# Interface substitutions in a minibinder against a death-on-curing family toxin

## The starting design

The starting design was an 80-residue, three-helix minibinder directed at a type II toxin-antitoxin system death-on-curing family toxin from Flavonifractor. All structures and effects on binding were computed, and none was measured.

Target sequence: MIWVTAEDVVAIHSRIIQVSGGIDGLRDRAGLEAAIAAPLQSFGGEDLFPTDIEKIARIGFGLASNHAFIDGNKRIGDNVQ

Starting binder sequence: MTKKEILLRALEAILSMVQEILAENDSDDDTLREIAKIASKAYAILNGDGDDDDDDDGDIENIVRIILSFLSQLADKILA

Computed backbone of the complex, before any changes:
Amino acid sequence: MIWVTAEDVVAIHSRIIQVSGGIDGLRDRAGLEAAIAAPLQSFGGEDLFPTDIEKIARIGFGLASNHAFIDGNKRIGDNVQ
Amino acid sequence: MTKKEILLRALEAILSMVQEILAENDSDDDTLREIAKIASKAYAILNGDGDDDDDDDGDIENIVRIILSFLSQLADKILA
């Protein structure tokens, strides 16, 4: 399976920021990489997120909860401060 | 399956993950509650239920559009 890379996610985020406005930038590379890796986890030899849709959902959830980017996350904490 | 259906199911899965975490324990529900709010609004928008009664928080609406764009492009990468 060909999975997304950190560079893919950064490029997607950068494109979205160009369209919507805001500050492009990666706040936490480790948080980004953790969010990318999380959907590929397995337990006892079984994928925790077996379908592509569940993997997409997990990475989106992880990126939002990890606050990996300066803009384009859920911005409540990051922007107000 | 259409891009819309893929995104709707991904949003359903996000909501399920949030509910599961909130049901298990505590704690950091400000973040999780906002994620659930965003996913729920994105789901309604994709179903053509647009911004009927959700004119209240422009900040939330902007985040929803960003997340939808992000998930759409991510799905393109993964499913290509």

Binder helix 1 lay along target I53, A57, R58 and F61, and helix 2 met target F61, A64 and S65. Helix 3 ran from target K74, past I16 and I12, to V4 and D52, with a salt bridge between binder K77 and target D8. Below, residues belong to the binder unless marked as the target's.

## The face around target I56 and A57

The A75E mutant was predicted to bind more weakly than the running best, then the starting design. A75 had grazed target I56, and with glutamate the complex could not be placed reliably. A charged group probably suited this hydrocarbon surface poorly.

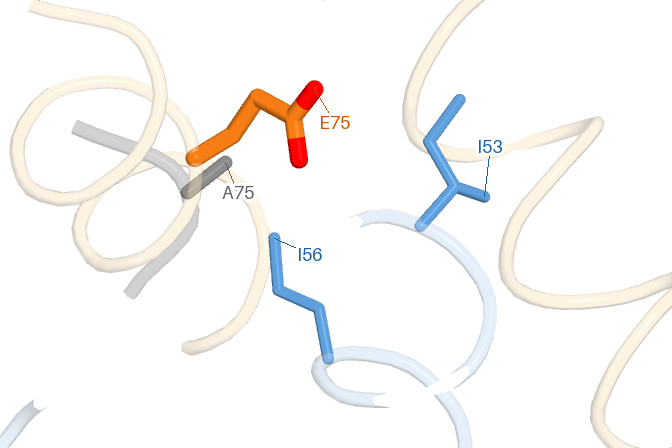
The A75E substitution near target I53 and I56, with the old side chain in gray, the new one in orange and target residues in blue. Only one of the repeated predictions is pictured each time, with dashes for its possible hydrogen bonds; the text counts only contacts that most of the models share.

With A13R, I14R and D30A together, predicted affinity fell. A13 had brushed target A57, I14 had rested on target A57 and F61, and D30 had no consistent partner. No dependable binding mode emerged, perhaps because two arginines crowded a nonpolar patch next to target R58.

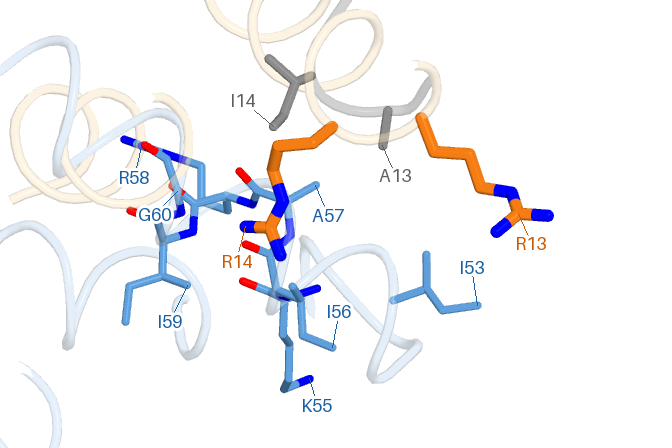
A13R and I14R, overlaid on the earlier pose, near target I56, A57 and R58.

## Helix 3 and its neighbors

The I63K mutant looked like an improvement in predicted binding and became the running best. Position 63 moved from target K74 to N73, while F70 gained target H13 and L74 lost target V4. Lysine may have suited this polar loop better than isoleucine, although no new hydrogen bond or salt bridge appeared.

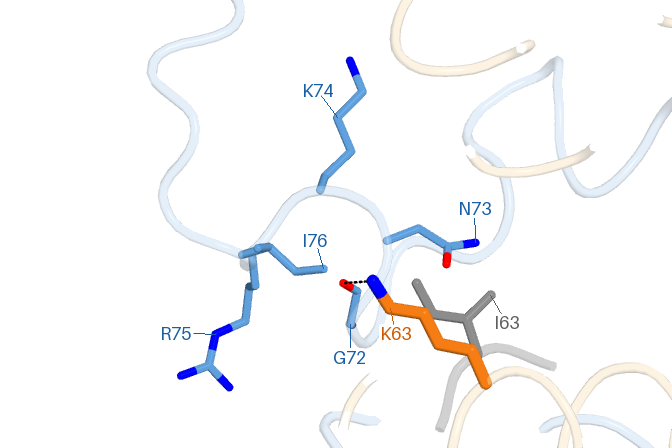
I63K beside target G72, N73 and K74.

The L71Y and Q73N mutant was predicted to bind far more weakly than the running best. L71 had lightly touched target I56 and G60, and Q73 had lain against target I12. The new pose was uncertain. Tyrosine may have been too bulky, or asparagine too short to reach its partner.

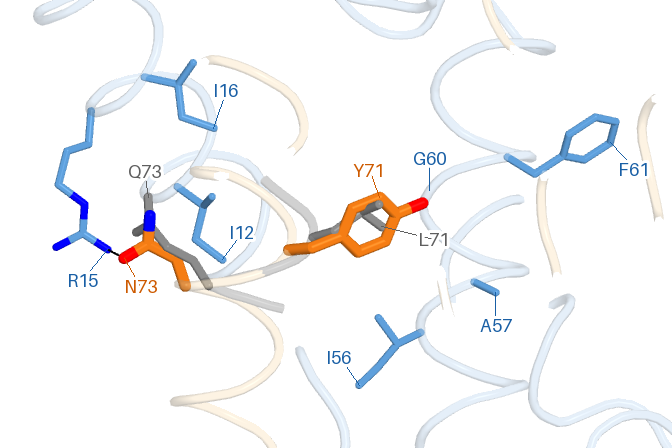
L71Y and Q73N near target I12, I56 and G60.

For L71F with L79V, computed affinity declined. F71 settled against target G60, but the shorter V79 only skimmed target D52 and I56, which leucine had covered. Contacts also rearranged elsewhere, including losses at target S65 and H13, so neither substitution could be singled out.

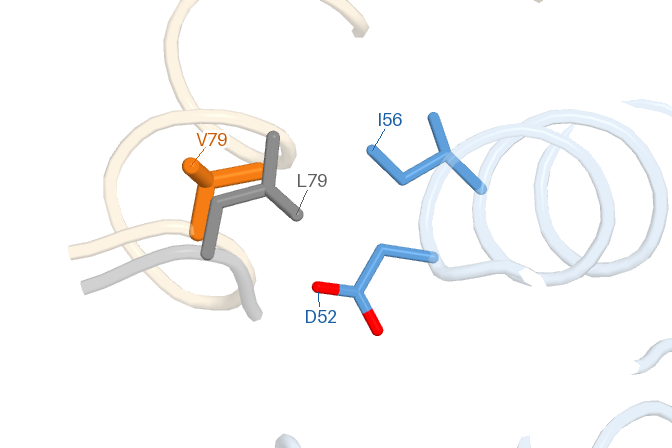
L79V beside target D52 and I56.

The F70M and L74I mutant appeared to be a step forward in modelled binding, and both substitutions were kept. M70 retained target I12, H13, I16, L63 and F69, giving up V9. I74 kept target I59 and exchanged I12 for V4. Meanwhile A10, I14 and I67 gained target I56, G60 and L63, respectively, although I78 and L79 shed some contacts. Flexible methionine and branched isoleucine may together have let the helices seat more closely.

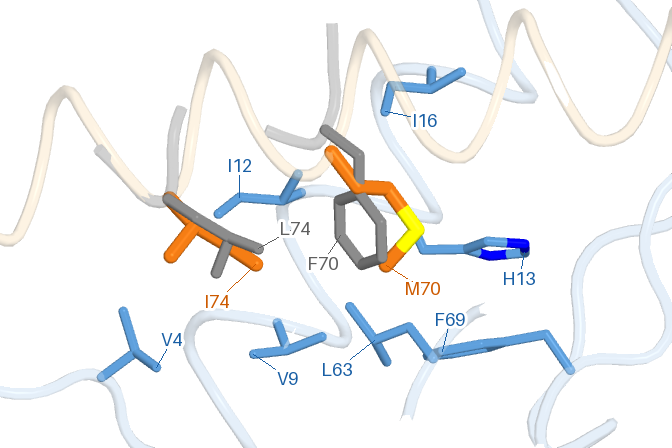
F70M and L74I among target V4, I12, H13, I16, L63 and F69.

Combining A10L, I67G and L71Y gave much weaker predicted binding and no trustworthy pose. The original residues had contacted target I56 and A57, L63, and G60, respectively. The likely costs were crowding at positions 10 and 71, and lost packing and helix stability at 67.

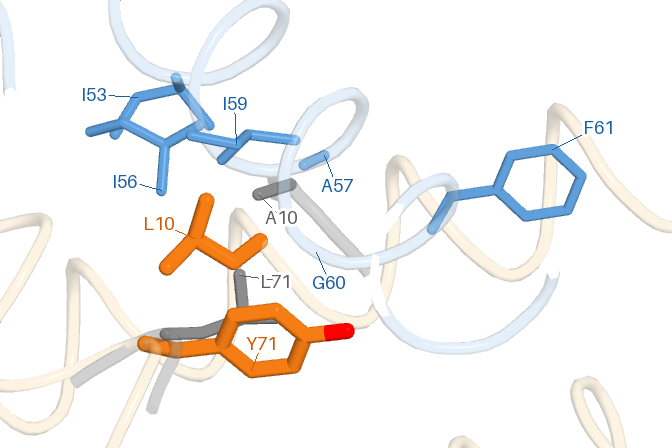
A10L and L71Y near target I56, A57 and G60.

With D59N, L71P and K77Q, expected affinity dropped sharply, and the binder had no well-defined placement. D59 had only grazed target N73. Proline probably disrupted helix 3 where L71 met target G60, and glutamine removed the charge that had paired with target D8. Their effects were not separated.

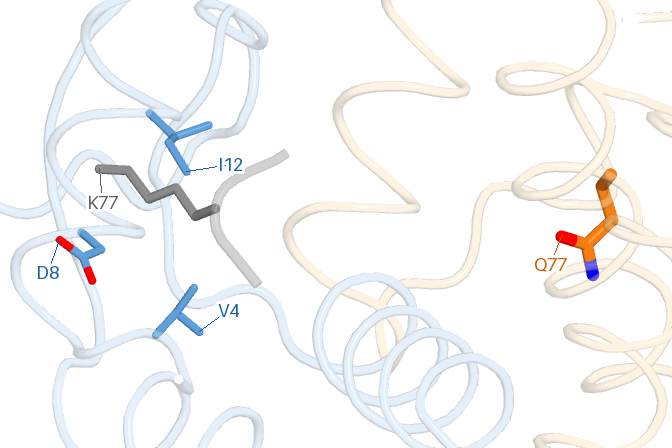
K77Q, overlaid on the earlier pose, near target V4, D8 and I12.

## The F61 patch and the binder's termini

The V18A, I35T and D76N mutant looked like a gain in predicted binding, and all three were carried forward. A18 drew back from target F61, while T35 kept target F61 and A64 but lost S65. Position 76 had no stable partner before or after. I14 gained target F61, and M17 lost target F49. Smaller neighbors may have helped I14 reach the aromatic ring, but the contacts did not identify the decisive change.

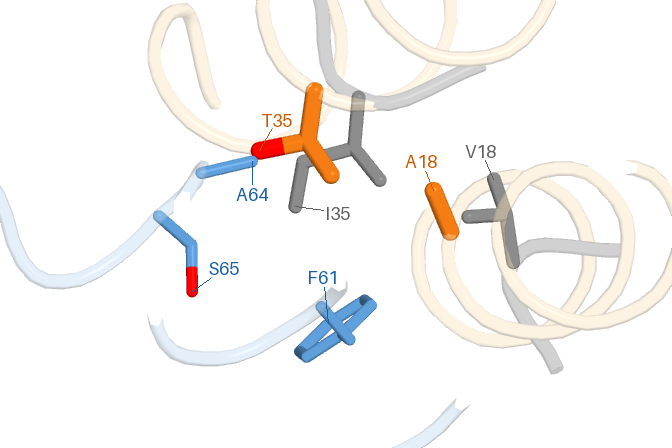
V18A and I35T around target F61, A64 and S65.

The R9E, N76D and K77I mutant was computed to bind far more weakly, with an unreliable pose. R9 had leaned on target I53, and K77 on target V4 and D8, whereas N76 had no regular contact. All three changes made an already acidic binder more negative, which may have been unfavorable near target D8 and D52.

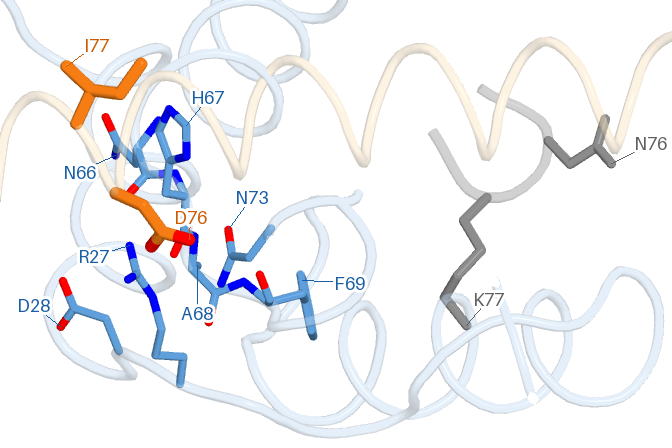
N76D and K77I, overlaid on the earlier pose, with target R27, D28, H67 and F69 among the residues drawn.

For I6P with L79Q, predicted affinity fell steeply. P6 still met target I53, but M1 lost it. Q79 let go of target D52, which I78 picked up. Proline may have distorted the start of helix 1, while glutamine removed nonpolar packing at the end of helix 3.

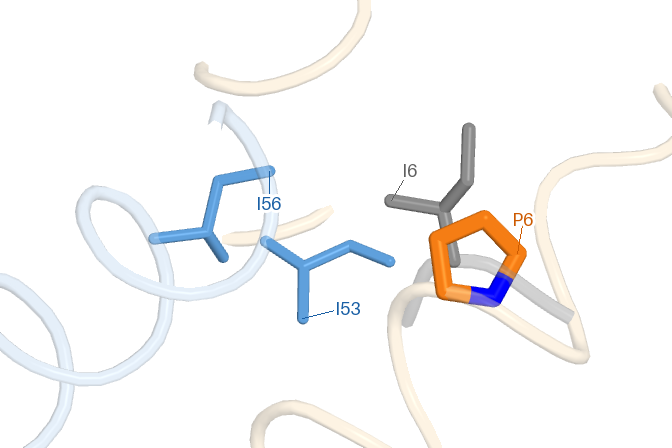
I6P beside target I53 and I56.

K77I alone looked like a large step backward in the prediction. Isoleucine lost both the packing on target V4 and the salt bridge to target D8. The pose shifted, and A10, M70 and L71 lost target I56, L63 and G60, respectively. In this background, the lysine apparently helped hold the binder in register.

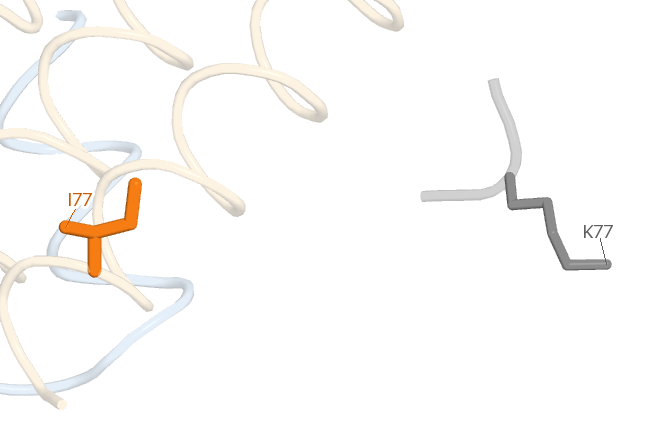
K77I with the old binder overlaid on the new pose, where no target residue was close enough to draw.

The I6L, A13M and A18L mutant was predicted to bind much more weakly and could not be positioned with confidence. I6 had packed against target I53, and the two alanines had sat just within reach of target A57 and F61. Enlarging both may have pushed helix 1 off this surface.

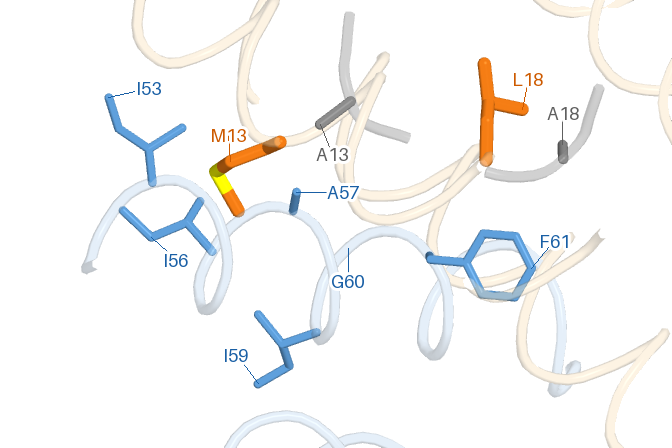
A13M and A18L, overlaid on the earlier pose, near target A57 and F61.

With A10R and A80Q, modelled affinity decreased greatly, and no convincing pose remained. A80 had no lasting contact, whereas A10 had nestled against target I56 and A57. Arginine was therefore the likelier cause, consistent with the earlier A10L combination, although neither enlargement was tested alone.

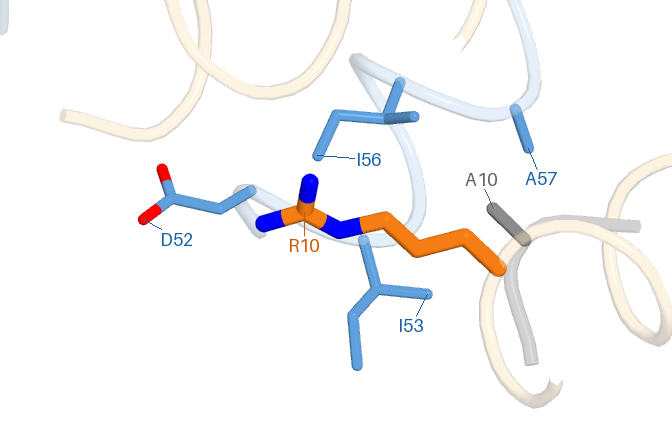
A10R, overlaid on the earlier pose, near target I53, I56 and A57.

## The two ends of helix 3

The K77E mutant appeared to be a major setback for predicted binding. Glutamate placed a negative charge close to target D8, presumably replacing the salt bridge with repulsion.

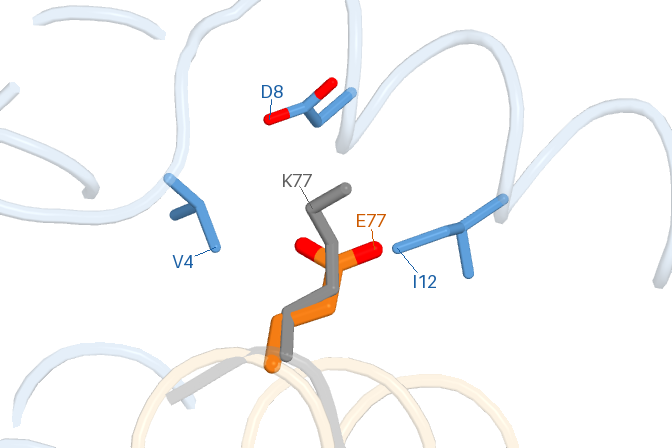
K77E near target V4, D8 and I12.

The D59Y and E61R mutant was predicted to bind more tightly and became the running best. D59 had barely reached target K74, whereas Y59 packed against target G72 and K74 and hydrogen-bonded to the G72 backbone. Position 61 had no persistent contact in either form. E34 and R65 gained hydrogen bonds to target H67 and S20, respectively, while I66 lost target I16 and I17. The new bonds or the reduced negative charge may have contributed.

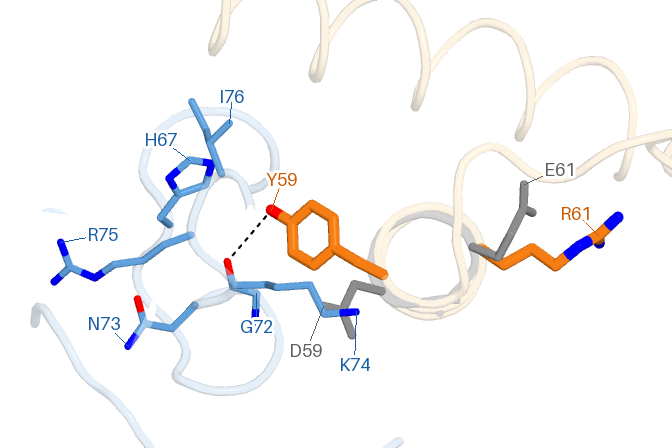
D59Y and E61R near target H67, G72, N73 and K74.

For Y59D with K77I, predicted affinity stayed about level, and the running best was retained. D59 kept target K74 but lost the hydrogen bond to target G72, and I77 kept target V4 without the salt bridge. Neither polar interaction was therefore indispensable here. This mutant differed from the earlier K77I mutant only by R61, suggesting that the arginine compensated in a way that direct contacts did not explain.

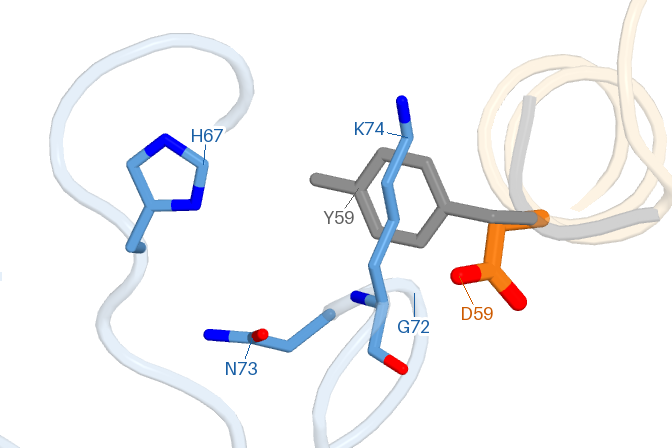
Y59D near target G72, N73 and K74.

## The final design and the target's preferences

The best design carried V18A, I35T, D59Y, E61R, I63K, F70M, L74I and D76N. It had a confidently modelled interface and was predicted to bind far better than the start.

Final binder sequence: MTKKEILLRALEAILSMAQEILAENDSDDDTLRETAKIASKAYAILNGDGDDDDDDDGYIRNKVRIILSMLSQIANKILA

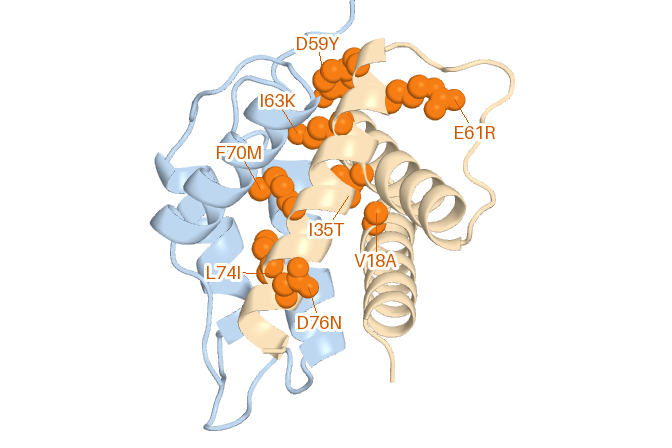
The final complex, with the target in pale blue, the binder in pale orange and side chains that differ from the start as orange spheres.

The predictions favored a largely nonpolar core. M70 filled the patch at target I12, H13, I16, L63 and F69, with I74 on target V4 and I59. I14, I67 and L71 covered the target helix from A57 to A64, and I78 and L79 sat near target W3 and D52. Small side chains were favored at 10, 13, 18 and 75, and threonine was accommodated at 35, although most of this evidence came from combined substitutions.

At the rim, the predictions favored lysine at 63 and the pairing of Y59 with R61. Lysine at 77, opposite target D8, was the safest choice, though isoleucine was tolerated once R61 was present. They disfavored glutamate at 75 or 77, and combinations that put proline in a helix, an aromatic ring at 71, or bulky or charged groups on helix 1 facing target I56, A57 and F61.